Designing a nanobody against a bacterial ribosomal subunit interface protein

The target is a bacterial ribosomal subunit interface protein, or possibly one domain of it: MRWQMMFDRVATTGDIKEKFAKKFAGLETYLGRMKDKIGVGFVTLSRGERWGYKVKTMMRLPGKEIVAEGKSETLLSAMDETYNKVSREIRQYLERIREKRKR

The starting nanobody, numbered sequentially along its chain, is: QVQLVESGGGLVQPGGSLRLSCVDSRSISSAAAVNWYRQAPGKERELVAALLSERYPQYADSVKGRFTISRDNAKNTVYLQMRDLKPEDTAVYYCNLIYGYSEDDDPWGQGTQVTVSS

Predicted structure:
């Protein structure tokens, strides 16, 4: 799958792109074969309204759309929060698919 | 093999509006995402708007609040509504659909020229 990044009031750096790629590579591991059906995930990195940073991730799974957001004083911590939320939603989705297959 | 056709470009004065269209001969309902890119002379192509599924738009900072992306799956058409156009928006605009991991599966249109000049 591919990650499209957009920056909203946040400077673009190659270091940030690399850190995102390493972190979110772990999500593809959870997806296994399913990653071939997703194609693309969207990530918006932005400044918070009054403070800090916000990372919003959006992706479409078969039959489910995942939207998660992390907010922190640092961009990396906001990314970590978002990763944890997306991870949890992916695991819940895959468990639901497993239950359907048992039927 | 895939035939994407952009249209709706033209010459417009600053502050004007244009609506770009992108028509696909295939059903766009299977596309995971739709993108609009632009490329000005001497610049790299940049993503200006993207729509994940049918519900989650993203916009570049330079167009946020002025451009609106949408899709009509029944008509196999993607739109980019542009308002409050500025000279900096002058570029060739390209539509792009994302179906899978390979870029060979991601068709591009020929582009439509938008020129903003007094």
């Amino acid at each position: 799958m591919r990650w499209q990044m957009m920056f909203d009031r946040v400077a673009t750096t190659g270091d940030i792109k690399e850190k995102f790629a390493k972190k979110f590579a772990g999500l593809e591991t959870y997806l296994g074969r399913m990653k071939d059906k997703i194609g693309v995930g969207f990530v918006t990195l932005s400044r918070g309204e009054r403070w800090g940073y916000k990372v919003k991730t959006m992706m479409r799974l078969p039959g489910k759309e995942i939207v998660a957001e992390g907010k922190s004083e640092t961009l990396l911590s906001a990314m970590d929060e978002t990763y944890n939320k997306v991870s949890r939603e992916i695991r819940q989705y895959l468990e639901r698919i497993r239950e359907k297959r048992k039927r | 093999q895939v035939q994407l056709v952009e249209s709706g470009g033209g010459l417009v004065q600053p502050g004007g509006s244009l609506r770009l269209s992108c028509v696909d001969s295939r059903s766009i309902s299977s596309a995971a995402a739709v993108n609009w890119y632009r490329q000005a002379p001497g610049k790299e192509r940049e993503l200006v708007a993207a729509l994940l599924s049918e519900r989650y738009p993203q916009y570049a900072d330079s167009v946020k609040g002025r451009f609106t992306i949408s899709r009509d799956n029944a008509k196999n058409t993607v739109y980019l509504q542009m308002r409050d156009l500025k000279p900096e928006d002058t570029a060739v605009y390209y539509c792009n659909l994302i179906y899978g991991y390979s870029e060979d599966d991601d068709p591009w249109g020929q582009g439509t020229q938008v020129t903003v000049s007094s």

Every structure and every effect on binding that we discuss is a computed prediction, and none is a measurement.

The first trial combines Ala32Ile, Asn35Leu, Ala50Asp and Tyr101Glu in the binder, and predicted binding is greatly diminished. In the parent sequence, meaning the best design so far, Asn35 hydrogen-bonds to the target's Gln4, which leucine cannot do. Tyr101 lies against the target's Asp36 and bonds to its backbone, so a glutamate here could bring like charges together. The binder's alanines only graze the target. The variant has no reliable bound structure, so these explanations are inferences.

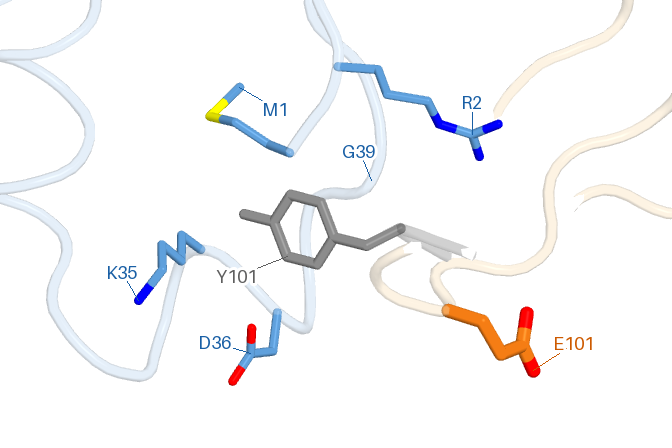
Tyr101Glu is overlaid on the parent's pose near target Arg2, Lys35 and Asp36, with the old side chain gray, the new one orange and the target's residues blue. The close-ups each come from a single predicted structure, whose polar contacts are dashed; the text goes by what most predictions agree on, which may be fewer bonds.

The second trial makes Leu51Tyr and Arg55Ala. Judged against the parent sequence, the predicted hold on the target is looser. The binder's Leu51 has no consistent contact, but its Arg55, in the CDR2 loop, forms a salt bridge with the target's Glu65. Alanine has neither the reach nor the charge for that. This is a plausible cost, though the variant's placement is uncertain and the tyrosine may contribute.

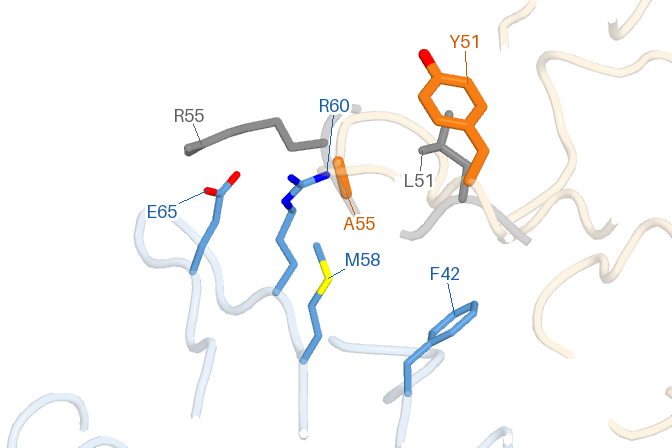
Arg55Ala and Leu51Tyr are shown with target Phe42, Met58, Arg60 and Glu65.

Next come Ala33Tyr, Gln58Trp and Ile98Asp, which together give a predicted loss in affinity. The binder's Ala33 sits against target Phe42, where a tyrosine may not fit. Its Gln58 touches target Met6 and hydrogen-bonds to Thr44, and its Ile98 rests on target Val40, a greasy partner poorly suited to aspartate. With no dependable model of this complex, we cannot tell which mutation matters most.

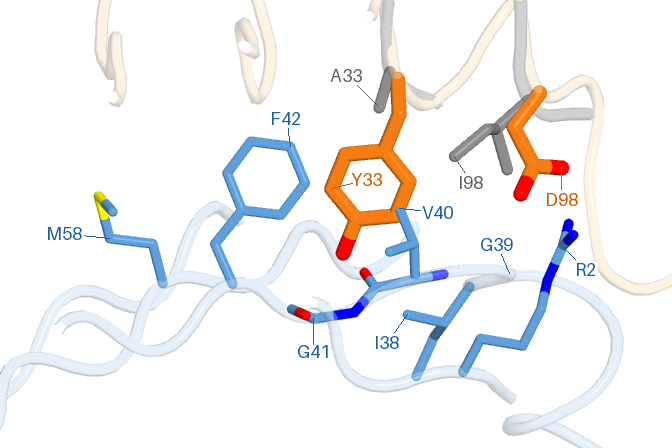
Ala33Tyr and Ile98Asp are overlaid on the parent's pose beside target Val40, Phe42 and Met58.

The fourth trial, with Arg55Gln, Tyr56Val and Tyr101Glu, is predicted to leave the binder less able to bind. Glutamine gives up the salt bridge to target Glu65, and valine offers much less surface than the binder's Tyr56 lays on target Met58 and Val67. Glutamate again replaces the ring beside target Asp36. Any of these could hurt, and the new arrangement is too uncertain to inspect. We still have the starting design as our parent.

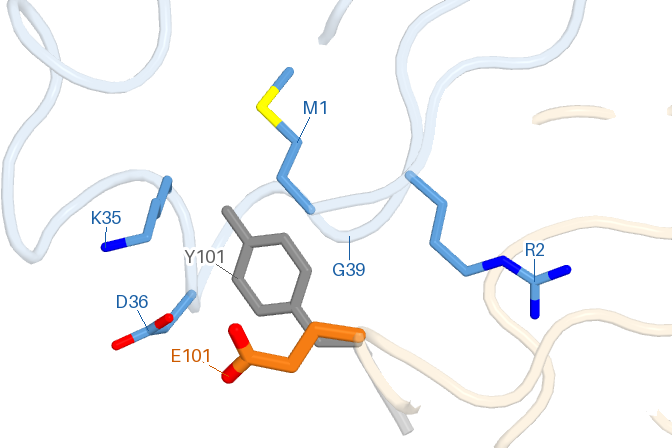
Tyr101Glu is shown with target Met1, Arg2, Lys35, Asp36 and Gly39.

Introduced into CDR3, Ile98Leu and Gly100Asn are predicted to be about neutral for binding. Leucine keeps the contact with target Val40 and also reaches Arg2 and Gln4. Asparagine touches target Gly39, but the glycine's backbone hydrogen bond to target Arg2 goes. Elsewhere the binder's Leu52 gains a backbone bond to target Arg60, while its Lys64 loses a salt bridge with target Asp8. Gains and losses seem to cancel, and the parent stays.

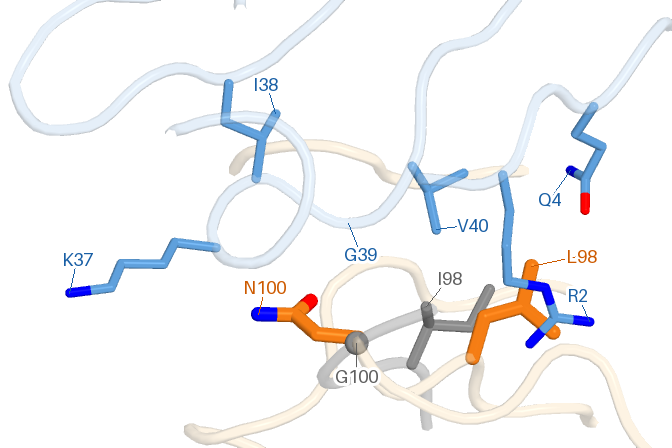
Ile98Leu and Gly100Asn are shown with target Arg2, Gln4, Gly39 and Val40.

In the sixth trial, Leu52Ala and Tyr56Phe probably leave the binder holding the target more tightly, by prediction. Alanine stays on target Phe42, lets go of Met58, and bonds through its backbone to Arg60. Phenylalanine leaves target Val67 and settles across Phe42, Val43, Lys56, Thr57 and Met58. The binder's Ala32 also gains a backbone bond to target Arg60. Perhaps the smaller side chain makes room, and a ring without a hydroxyl is easier to bury on these strands. We carry both mutations forward.

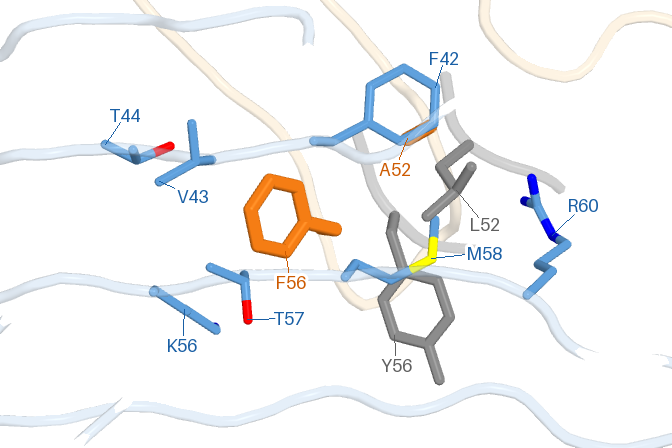
Tyr56Phe and Leu52Ala are shown with target Phe42, Val43, Lys56, Met58 and Arg60.

Now we try Ala32Ser and Gly100Ser, and predicted binding is sharply diminished. Both original residues bond through their backbones, Ala32 to target Arg60 and Gly100 to target Arg2. Serine could in principle do the same, and asparagine at 100 was tolerated in an earlier pair. No trustworthy complex emerges, and the old contacts do not explain so large a drop.

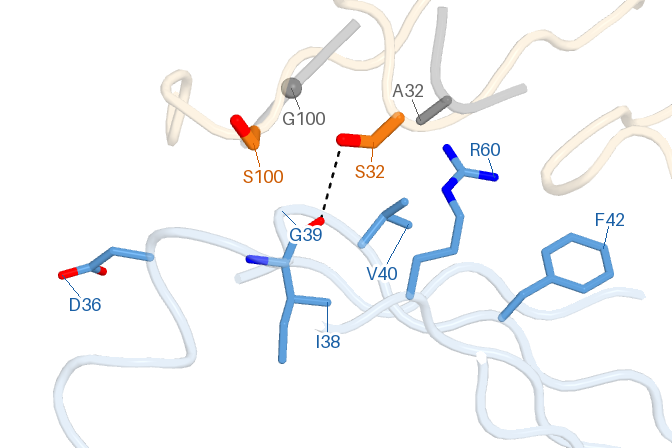
Ala32Ser and Gly100Ser are shown with target Asp36, Val40, Phe42 and Arg60.

The eighth trial brings Ala32Pro, Ser53His and Tyr59Phe, and the modelled grip is looser than the parent's. Proline restricts the backbone at a position that bonds to target Arg60. Histidine replaces a small hydroxyl that hydrogen-bonds to target Glu65, and may not fit the same geometry. The binder's Tyr59 only brushes target Met6. The first two look the likelier causes, but the variant cannot be placed with confidence.

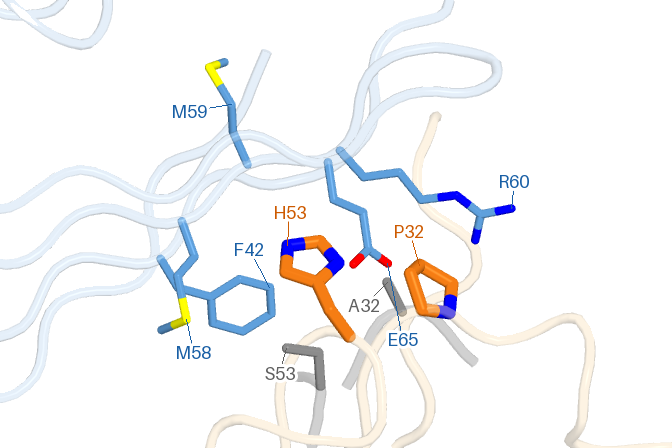
Ser53His and Ala32Pro are shown with target Phe42, Met58, Arg60 and Glu65.

Ser29Phe, Ala32Tyr, Ser102Asn and Glu103Pro together give a predicted gain in affinity. The clearest change is in CDR1, where Tyr32 keeps the backbone bond to target Arg60, lies against Ile38 and Val40, and hydrogen-bonds to the backbone of Lys37. A ring with a polar tip suits this mix of greasy side chains and exposed backbone. The binder's position 29 stays off the interface, 102 still skims target Arg2, and 103 still leans on it. The tyrosine is the likeliest contributor, though it is not tested alone. All four enter the parent sequence.

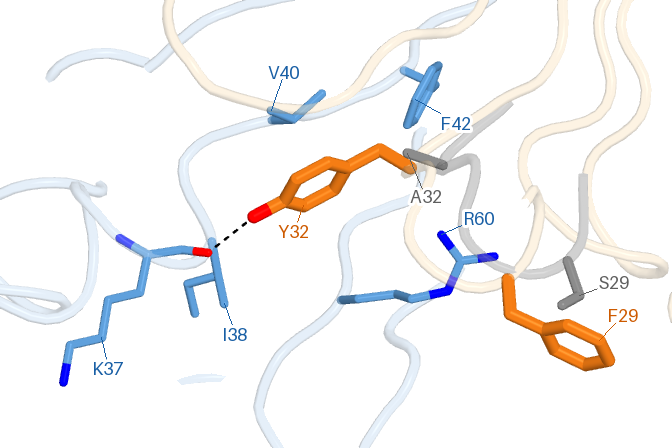
Ala32Tyr and Ser29Phe are shown with target Lys37, Ile38, Val40, Phe42 and Arg60.

The tenth trial, with Val34Met, Pro57Ile and Tyr101Ser, is expected to leave the binder better able to bind. Binder positions 34 and 57 have no steady contact before or after. Tyr101, which by now lies on target Met1 and Arg2, becomes a serine only lightly touching Arg2, Gly39 and Val40. The contacts do not account for this gain, and a change in the binder's own shape is one possibility. We keep all three.

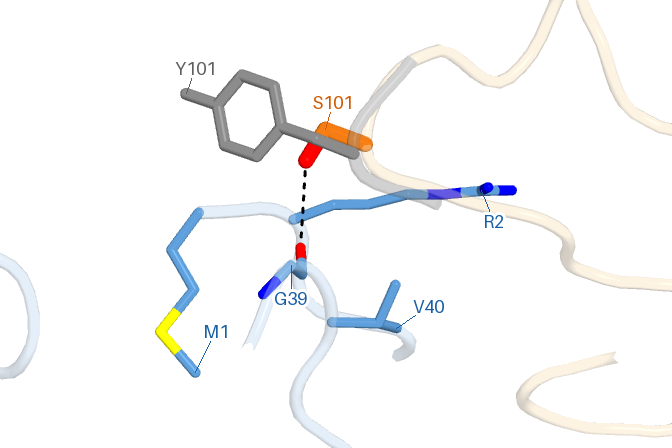
Tyr101Ser is shown with target Met1, Arg2, Gly39 and Val40.

Phe29Ser, Ala52Leu and Phe56Tyr restore starting residues, and they are a major predicted setback for binding. Position 29 again makes no stable contact. Leucine regains target Met58, while tyrosine shifts toward target Val67, keeping Lys56 and Met58 but leaving Phe42, Val43 and Thr57. The binder's Arg55 loses its own contact with target Val67. This mirrors the sixth trial and supports pairing a small residue at 52 with phenylalanine at 56, without separating their effects.

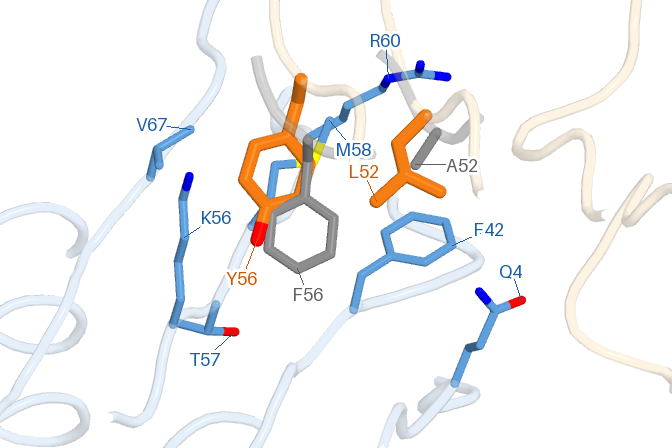
Phe56Tyr and Ala52Leu are shown with target Phe42, Lys56, Met58 and Val67.

The twelfth trial makes Gln58Glu, Asn102Gly and Pro103Tyr, and the binder is predicted to attach more tightly. Glutamate keeps the hydrogen bond to target Thr44 and trades contacts with Gln4, Met6 and Val43 for a salt bridge with Lys56. In CDR3, Gly102 grazes target Val40, and Tyr103 covers both Arg2 and Val40. The binder's Tyr32 now bonds to the backbone of target Val40 and touches Gly39 and Phe42. Charge pairing and broader aromatic contact may both help. This becomes the parent sequence.

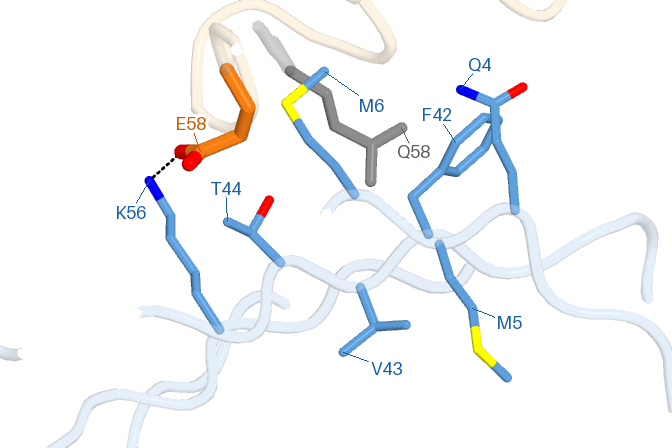
Gln58Glu is shown with target Gln4, Met6, Val43, Thr44 and Lys56.

With Ala52Val, Glu58Gln and Tyr103Pro, predicted binding falls steeply. Glutamine recovers its old contacts but loses the salt bridge to target Lys56. Proline scarcely reaches target Arg2 and leaves Val40, as does the binder's Tyr32. Valine, like leucine before it, touches target Met58. That extra contact accompanies a large loss both times, which suggests that bulk at 52 is unwelcome, although other mutations are present in each case.

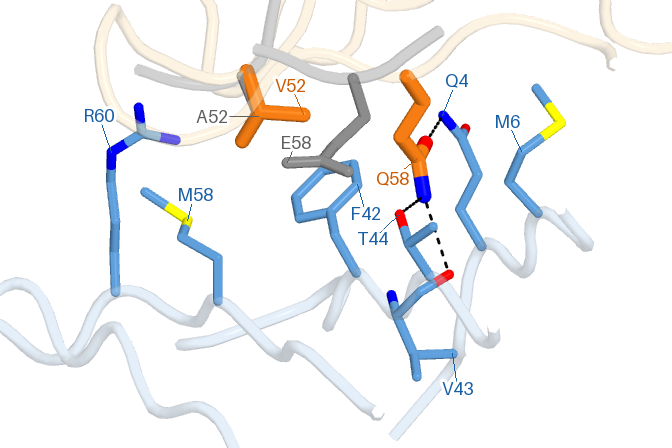
Glu58Gln and Ala52Val are shown with target Gln4, Met6, Phe42, Thr44 and Met58.

In the fourteenth trial, Glu58Phe and Tyr103Gln leave the predicted hold about as firm as the parent's. Phenylalanine gives up the salt bridge and hydrogen bond but rests on target Met6, Phe7 and Thr44. Glutamine makes only slight contact with target Arg2. So neither the charge at 58 nor the ring at 103 is indispensable, perhaps because new nonpolar contact compensates. The parent is unchanged.

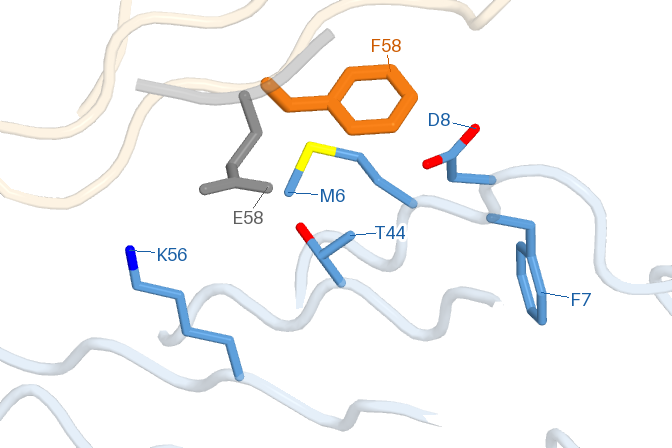
Glu58Phe is shown with target Met6, Phe7, Thr44 and Lys56.

Tyr32Val, Phe56Leu, Tyr59Ala and Gly102Arg bring a large predicted loss in affinity. Valine and leucine replace the rings that cover target Val40, Phe42 and Met58, and probably cannot fill the same space. The binder's Tyr59 and Gly102 have only marginal contacts, though arginine at 102 would add positive charge near target Arg2. The variant has no settled binding position, so we cannot apportion the loss.

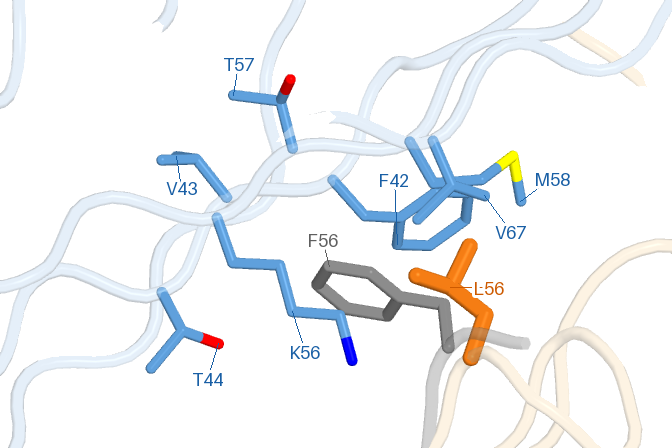
Phe56Leu is overlaid on the parent's pose among target Phe42, Val43, Lys56 and Met58.

The sixteenth trial, with Arg55Asn, Tyr59Leu, Ser101Gly and Tyr103Trp, is predicted to leave the binder far less able to bind. Arg55 pairs with target Glu65, bonds to its backbone and lies along Val67, a reach that short, neutral asparagine lacks. Ser101 now shares a backbone hydrogen bond with target Val40, which a more flexible glycine might loosen. Tryptophan may crowd target Arg2 and Val40, while the binder's Tyr59 has little contact to lose. Without a reliable complex, these remain conjectures.

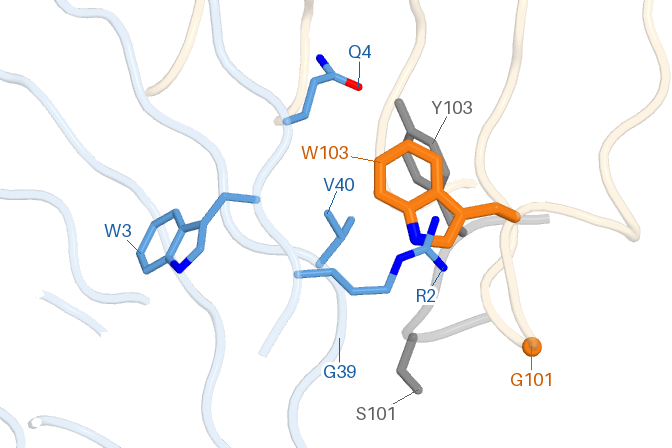
Tyr103Trp and Ser101Gly are overlaid on the parent's pose near target Arg2, Gly39 and Val40.

The best design overall comes from the twelfth trial. It has a confidently modelled interface and is predicted to bind far better than the start. It carries Ser29Phe, Ala32Tyr, Val34Met, Leu52Ala, Tyr56Phe, Pro57Ile, Gln58Glu, Tyr101Ser, Ser102Gly and Glu103Tyr.

Its sequence is: QVQLVESGGGLVQPGGSLRLSCVDSRSIFSAYAMNWYRQAPGKERELVAALASERFIEYADSVKGRFTISRDNAKNTVYLQMRDLKPEDTAVYYCNLIYGSGYDDDPWGQGTQVTVSS

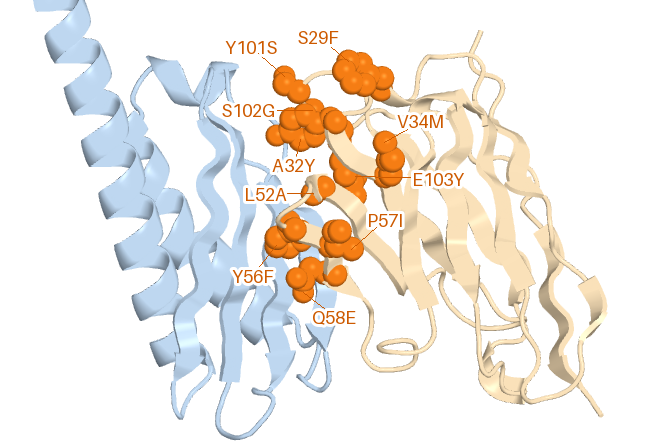
The whole final complex is shown with the target pale blue, the binder pale orange and the side chains that differ from the start as orange spheres.

What does this target want from a binder? The predictions favor aromatic cover over its Val40, Phe42 and Met58, supplied by tyrosine at binder position 32 and phenylalanine at 56, with small alanines at 33 and 52. Around that center they favor matched polar partners: the binder's Arg55 and Ser53 for target Glu65, its Asn35 for target Gln4, and backbone bonds to target Arg60 and Val40. Binder position 58 can use glutamate to meet target Lys56, or phenylalanine against Met6 when paired with glutamine at 103. In CDR3, the favored design has serine at 101, glycine at 102 and tyrosine at 103.

The predictions argue against removing the binder's Arg55, enlarging its Ala52, replacing its rings at 32 and 56 with aliphatic side chains, or placing acids at 98 and 101. Because every trial changes several residues, the evidence is firmer for these combinations than for any single mutation.